The surface this nanobody covers is a patch of strands, loops and helix on a transposase from Actinomycetes. It is largely hydrophobic, built from tryptophan, leucine, valine and proline side chains, with polar and charged residues alongside.

The target's sequence is: MGQWRGPDGILVEAIILDDRPLLRVTHNIGGRTYLRGYCHNVTELHRHGVDLAELVEDRPLDHPETPGRP

The starting nanobody, numbered sequentially rather than by an antibody scheme, is: QVQLVESGGGLVQAEGSLRLSCLVSGDISNVIEMGWYRQAPGKQREFVARISLGIFIRYADSVRGRFTISKDNSKKTLYLQMGSLQPEDTAVYYCRLGRRRDYWGQGTQVTVSS

This is the structural model for those sequences.
Amino acid sequence: MGQWRGPDGILVEAIILDDRPLLRVTHNIGGRTYLRGYCHNVTELHRHGVDLAELVEDRPLDHPETPGRP
Amino acid sequence: QVQLVESGGGLVQAEGSLRLSCLVSGDISNVIEMGWYRQAPGKQREFVARISLGIFIRYADSVRGRFTISKDNSKKTLYLQMGSLQPEDTAVYYCRLGRRRDYWGQGTQVTVSS
Repeated sequence: MGQWRGPDGILVEAIILDDRPLLRVTHNIGGRTYLRGYCHNVTELHRHGVDLAELVEDRPLDHPETPGRP
Repeated sequence: QVQLVESGGGLVQAEGSLRLSCLVSGDISNVIEMGWYRQAPGKQREFVARISLGIFIRYADSVRGRFTISKDNSKKTLYLQMGSLQPEDTAVYYCRLGRRRDYWGQGTQVTVSS
């Protein structure tokens, strides 16, 4: 599962929900975590105030990223 | 439904180069993640390279500096430029879109002779 951090406590996580890949956007303010929303693709990130140019890749939260069979 | 077709494999001498292509049946401009994996005989499939969020590139340590992943959104194609090939790079190479379930192409064989 991929994870990226932005300024002002922004966190973007790649997740699977109901067999669909999504991005979950949260932000941490004052030690509290708030959900901003979900994105079905990269372009939707801007709707939640996320600037791709300001994101940095974080350490993986989940391991392993095991590929399935062909 | 998205289809993936890998091509560009073949037989090449050590220190040679190949470029693999993965043609995707759908738009790839905004996909969350896409990448390359490989499987050598008798080994588990292993990660080679990926692009996440369109801009974050990662490589397996074994290929860093020798391989370059890229994509061309207008051609709906993911590429893997492989240089300085060694016999250990011999494998079937697979393209993958995202991380959900087993959506893989049939793969393309790369054979590196000494």

Every structure and every effect on binding described here comes from computation, not experiment. Each round mutates the current lead, initially the starting nanobody, and its mutations are kept only if predicted affinity improves.

Round 1 tries Ile55Val/Arg99Ser, and predicted affinity falls. In the current lead, Ile55 in CDR2 rests against target Leu52, and Arg99 in CDR3 against target Met1. Both replacements are shorter and may give up that packing, but the variant has no reliable modelled pose to confirm it.

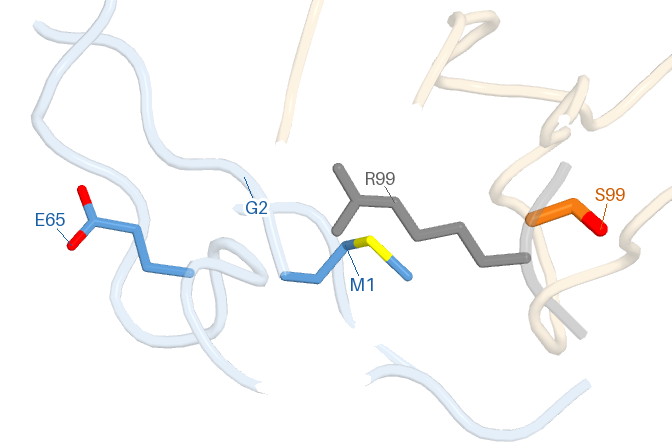
Arg99Ser near target Met1, Gly2 and Glu65, with the old side chain gray, the new one orange and target residues blue. Dashes in these pictures mark polar contacts in a single prediction; the text follows the consensus of the predictions, so the two can differ.

In round 2, Ile32Leu/Arg100Lys is expected to reduce affinity. Ile32 in CDR1 lies against target Pro21, Leu22 and Leu23, and Arg100 in CDR3 also meets Pro21. Both swaps preserve chemistry while changing shape, which suggests a shape-sensitive fit, although the new contacts are uncertain.

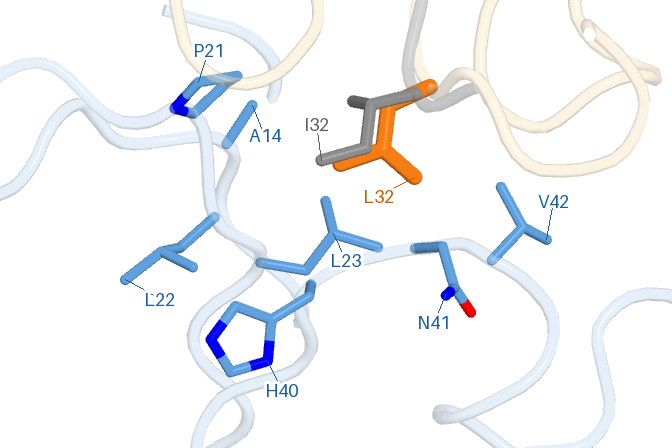
Ile32Leu, overlaid on the current lead's pose, beside target Pro21, Leu22 and Leu23.

Round 3 tests Ile32Leu/Arg96Trp, and predicted affinity drops. Arg96 in CDR3 only grazes target Pro67 and Gly68, and the bulky tryptophan cannot be placed with confidence. Ile32Leu is common to this loss and the previous one, making it a suspect, but it is not tested alone.

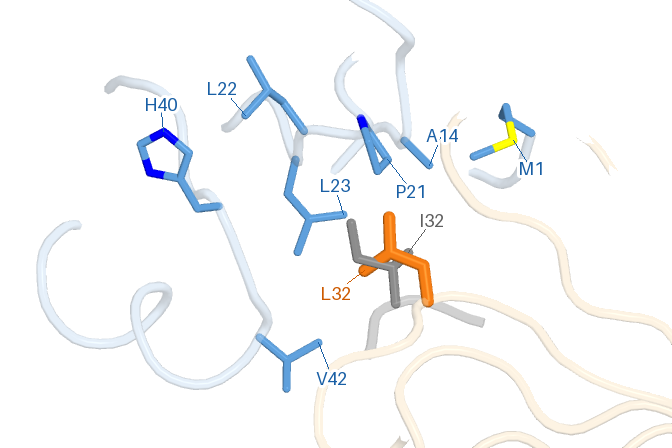
Ile32Leu among target Pro21, Leu22, Leu23 and Val42.

With Leu53Ile/Phe56Tyr in round 4, predicted affinity falls. These CDR2 residues share target Trp4: Leu53 also reaches target Leu23, Val42 and Leu52, while Phe56 covers target Leu55, Val56 and Glu57. Moving a branch point or adding a hydroxyl could unsettle this mostly nonpolar cluster, though no dependable pose emerges.

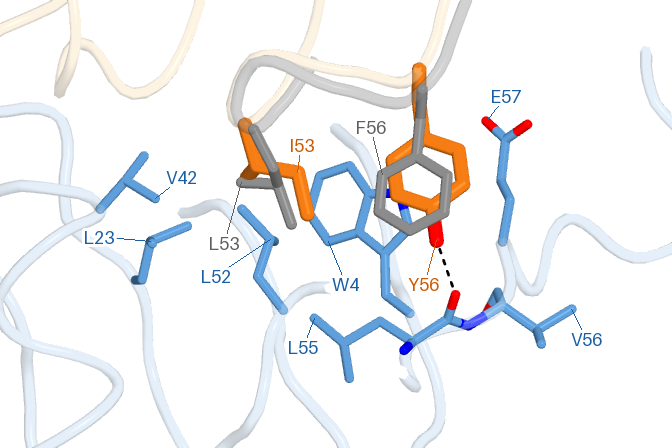
Leu53Ile/Phe56Tyr with target Trp4, Leu23, Val42, Leu52 and Leu55.

Round 5 introduces Ile32Met/Ile55Asp, which is expected to reduce affinity sharply. A flexible methionine replaces the branched side chain on target Pro21 to Leu23, and a carboxylate replaces the one on target Leu52. The variant's placement is unresolved, but stripping water from a charge beside a leucine would plausibly be costly.

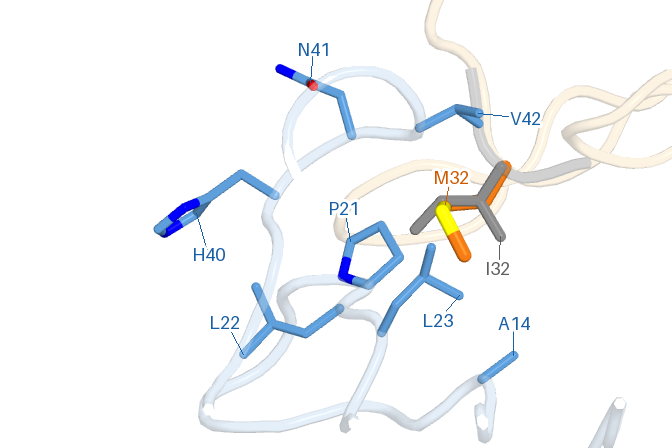
Ile32Met, superimposed on the current lead's pose, near target Pro21, Leu22 and Leu23.

Asn30Trp/Arg50His, in round 6, lowers predicted affinity. Asn30 in CDR1 contacts target Asn41 and makes a backbone-to-backbone hydrogen bond with target Val42, while Arg50 in CDR2 forms a salt bridge with target Glu57. Histidine, shorter and mostly neutral, probably cannot keep that bridge, and tryptophan may crowd the backbone pairing. Without a trustworthy pose, both remain inferences.

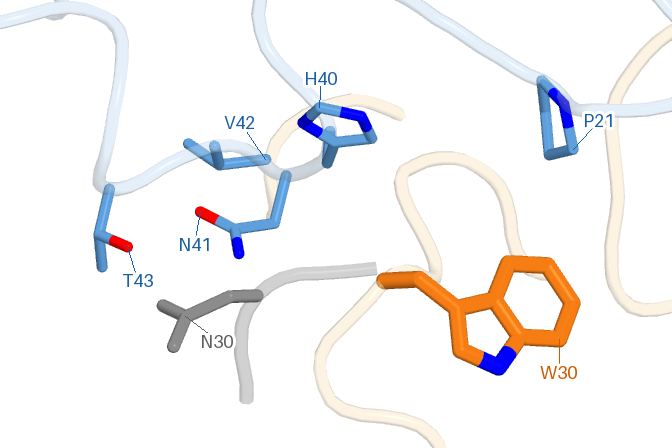
Asn30Trp, overlaid on the current lead's pose, by target Asn41, Val42 and Thr43.

Round 7 makes Ile32Val/Leu53Tyr, and predicted affinity falls steeply. Valine trims the side chain lying on target Pro21 to Leu23, and tyrosine brings a large, polar-tipped ring to the site among target Trp4, Leu23, Val42 and Leu52. One site may be underfilled and the other overfilled, but the modelling gives no firm arrangement.

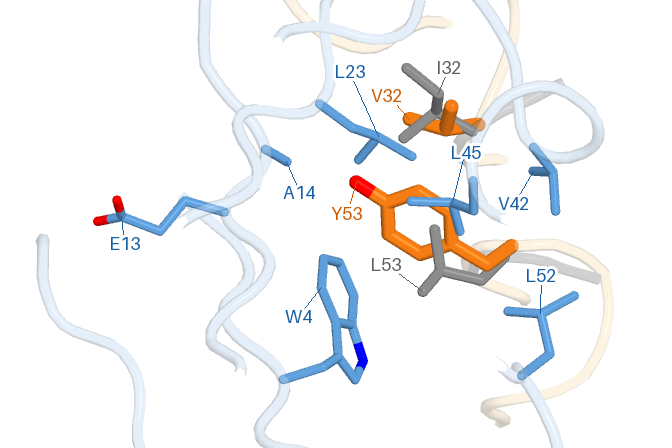
Ile32Val/Leu53Tyr, placed on the current lead's pose, with target Trp4, Leu23, Val42 and Leu52.

In round 8, Ile32His/Asp102Met is expected to reduce affinity. Histidine puts a polar ring where isoleucine meets the target's nonpolar Pro21 to Leu23, a likely mismatch. Asp102 in CDR3 only brushes target Gly68 and Arg69. The new contacts are unknown, and the methionine's effect cannot be separated from the histidine's.

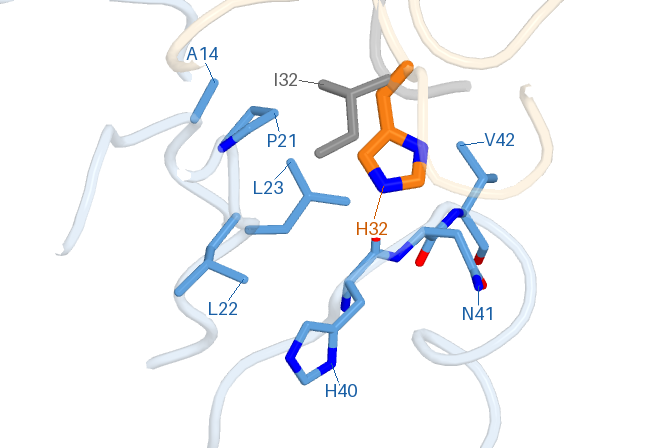
Ile32His, overlaid on the current lead's pose, near target Pro21, Leu23 and His40.

For round 9 the pair is Asn30Tyr/Leu53Phe, and predicted affinity declines. Both original residues engage target Val42, Asn30 through its backbone and Leu53 by packing. There may be too little room for aromatic rings here, although the variant cannot be positioned reliably.

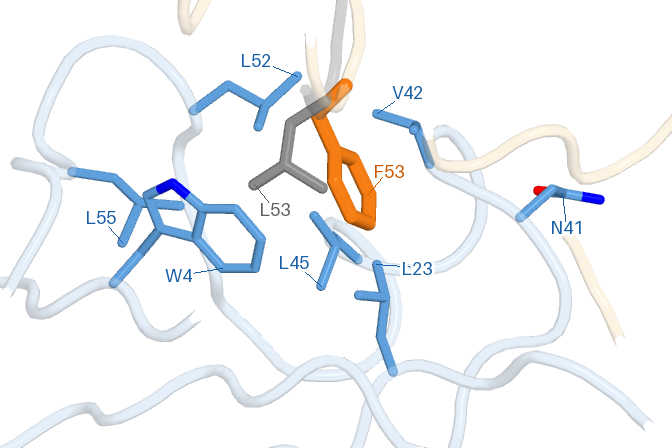
Leu53Phe, superimposed on the current lead's pose, among target Trp4, Leu23, Val42 and Leu52.

Round 10 tries Glu33Met/Asp102Leu, and predicted affinity rises sharply. The pose shifts, and where Asp102 made only glancing contact, Leu102 packs against target Ile16 and Pro21. Binder Ile32 also gains target His40, while binder Arg101 comes close to the like-charged target Arg20.

Position 33 in CDR1 has no consistent target contact as either glutamate or methionine. The clearest explanation is that leucine covers a nonpolar patch poorly suited to aspartate, but the mutations arrive together, each removing a negative charge, so neither can take sole credit. Both are carried forward in what is now the current lead.

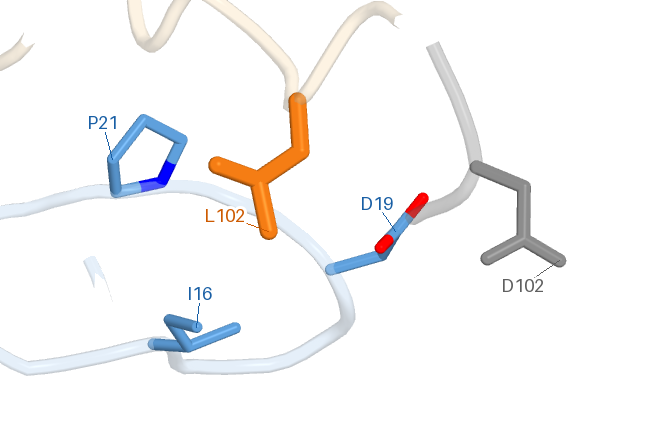
Asp102Leu, with the previous binder overlaid on the new pose, beside target Ile16, Asp19 and Pro21.

Round 11 tests Ser52Asp/Leu102Ser, and predicted affinity falls. Ser102 makes a backbone-to-backbone hydrogen bond with target Asp19 but loses the packing on target Ile16 and Pro21. In CDR2, Asp52 touches target Trp4 as serine did, now with a charge. Binder Arg101 no longer sits near target Arg20, yet that relief and the new bond apparently cannot offset the lost packing, the added charge, or both.

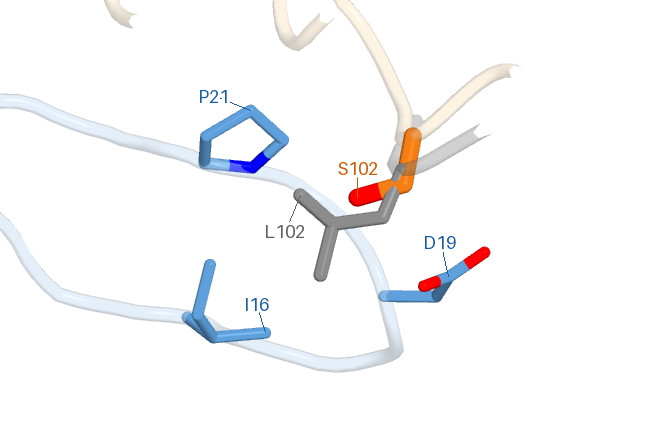
Leu102Ser next to target Ile16, Asp19 and Pro21.

In round 12, Asn30Thr/Arg58Tyr is expected to reduce affinity greatly. In the current lead, Asn30 keeps its backbone bond to target Val42 and leans on target Thr43. Arg58 in CDR2 packs against target Glu57 and forms a salt bridge with it, despite nearby target Arg59. Tyrosine cannot supply that charge, and branched threonine might disturb the backbone pairing, though the variant's geometry is uncertain.

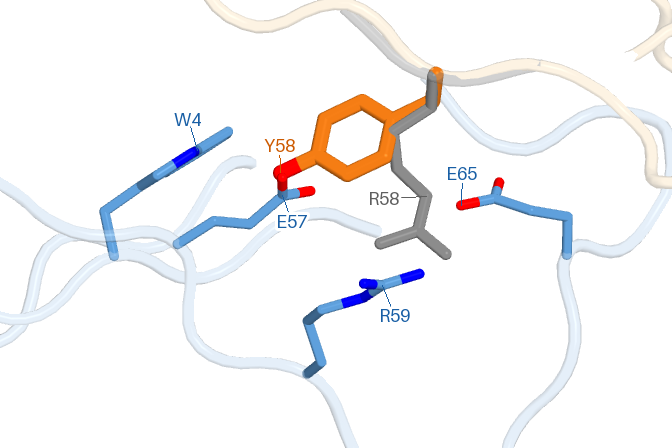
Arg58Tyr, overlaid on the current lead's pose, with target Trp4, Glu57 and Arg59.

Ile32Phe/Leu102Tyr, in round 13, sends predicted affinity far down. The pose shifts, but Phe32 retains target Pro21, Leu22, Leu23 and His40 and adds Asn41, which binder Asn30 now touches too. Tyr102 still lies on target Ile16 and Pro21. The contacts do not explain the loss; perhaps the rings reach the same neighbours with a poorer fit.

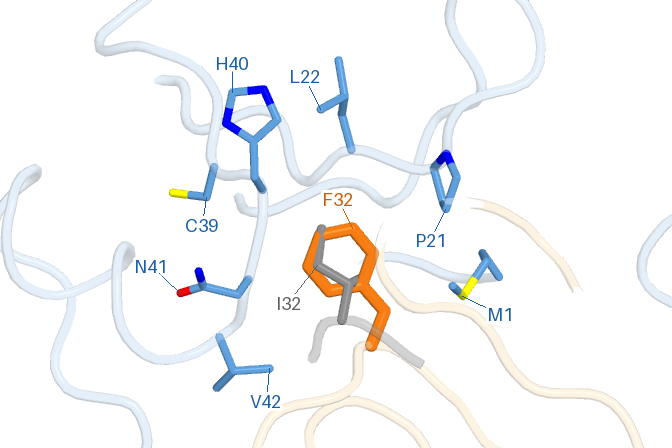
Ile32Phe among target Pro21, Leu22, His40 and Asn41.

Round 14 makes Phe56Leu/Leu102Ser, and predicted affinity drops steeply. The mutations remove the aromatic ring lying on target Trp4, Leu55 and Glu57, and the leucine covering target Ile16 and Pro21. No convincing pose results, but thinner hydrophobic packing at both sites is a reasonable reading.

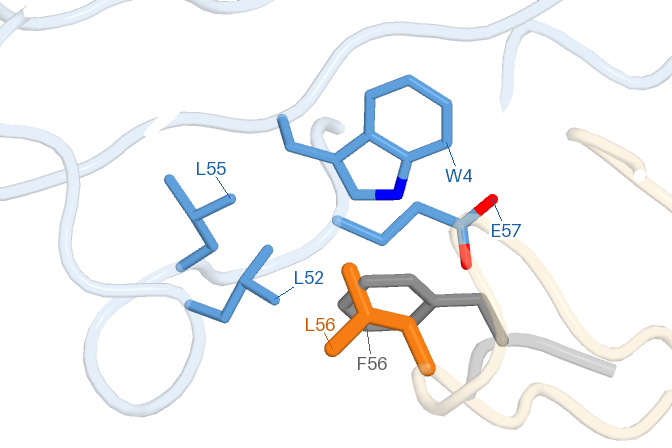
Phe56Leu beside target Trp4, Leu52, Leu55 and Glu57.

In round 15, Arg96Leu/Arg100Glu is expected to enhance affinity. Arg96 only skims target Arg69, and Leu96 has no persistent contact. Arg100 lightly touches target Arg20 and Pro21, as does Glu100, which also grazes target Asp19.

Such faint contacts explain little. A less positive CDR3 may sit more comfortably near target Arg20, an idea compatible with round 2, where lysine kept the charge at position 100. Round 3 also removed Arg96, but with a different replacement and alongside Ile32Leu. Neither new mutation is isolated, and both pass into the current lead.

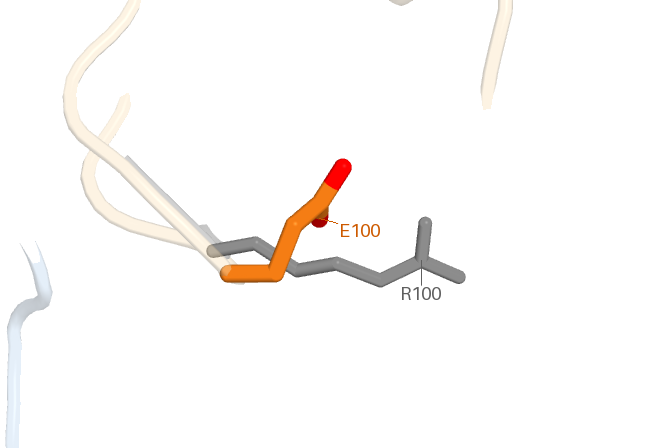
Arg100Glu, with no target residue close enough to be drawn.

Round 16 introduces Leu53Phe/Arg58Lys, and predicted affinity falls sharply. Phe53 meets the same target residues as leucine, namely Trp4, Leu23, Val42 and Leu52, but binder Ile55 loses its contact with target Leu52, possibly displaced by the larger ring. Lys58 stays positive yet loses both the packing and the salt bridge with target Glu57, suggesting that arginine's reach and forked tip matter as well as its charge.

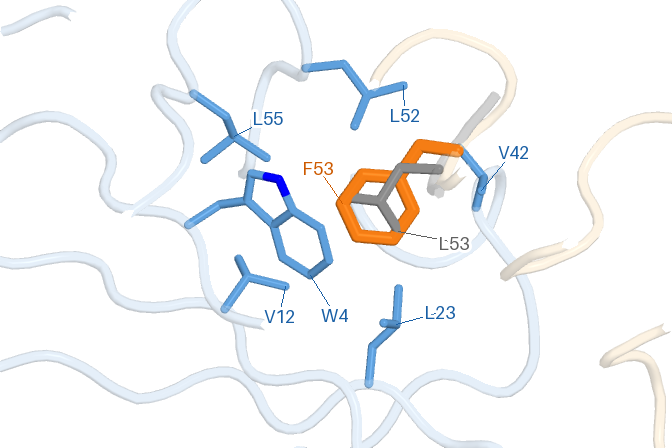
Leu53Phe surrounded by target Trp4, Leu23, Val42 and Leu52.

The best design overall is the lead from round 15, carrying Glu33Met/Arg96Leu/Arg100Glu/Asp102Leu. Its predicted affinity is far above that of the starting nanobody, and its interface is modelled with confidence, with binder Met33 now resting on target Met1.

Its sequence is: QVQLVESGGGLVQAEGSLRLSCLVSGDISNVIMMGWYRQAPGKQREFVARISLGIFIRYADSVRGRFTISKDNSKKTLYLQMGSLQPEDTAVYYCLLGRERLYWGQGTQVTVSS

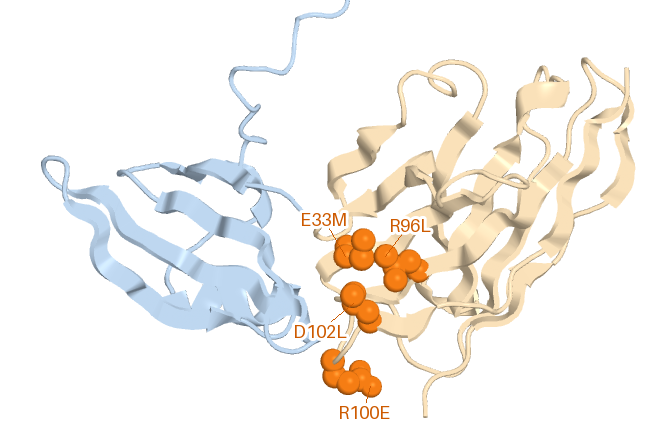
The whole final complex, with the target pale blue, the binder pale orange and side chains that differ from the start as orange spheres.

Against this target, the predictions favor closely fitted hydrophobic side chains supported by well-placed polar contacts. The binder's Ile32 covers target Pro21 to Leu23 and His40, and its Leu102 extends the interface over target Ile16 and Pro21. In CDR2, small Ser52, aliphatic Leu53 and aromatic Phe56 gather around target Trp4, with Ile55 on target Leu52. The polar anchors are the backbone of binder Asn30, paired with target Val42, and binder Arg58, paired with target Glu57. Methionine at 33 and the less positive combination of Leu96 and Glu100 also belong to the favored design, though their individual roles are unclear.

Because every mutation is tested in a pair, the cautions are patterns rather than proofs. The predictions argue against replacing Ile32 or Arg58 even with close relatives, placing aromatic rings at binder positions 30, 32 or 53, adding carboxylates at 52 or 55, and trading away the packing of Phe56 or Leu102.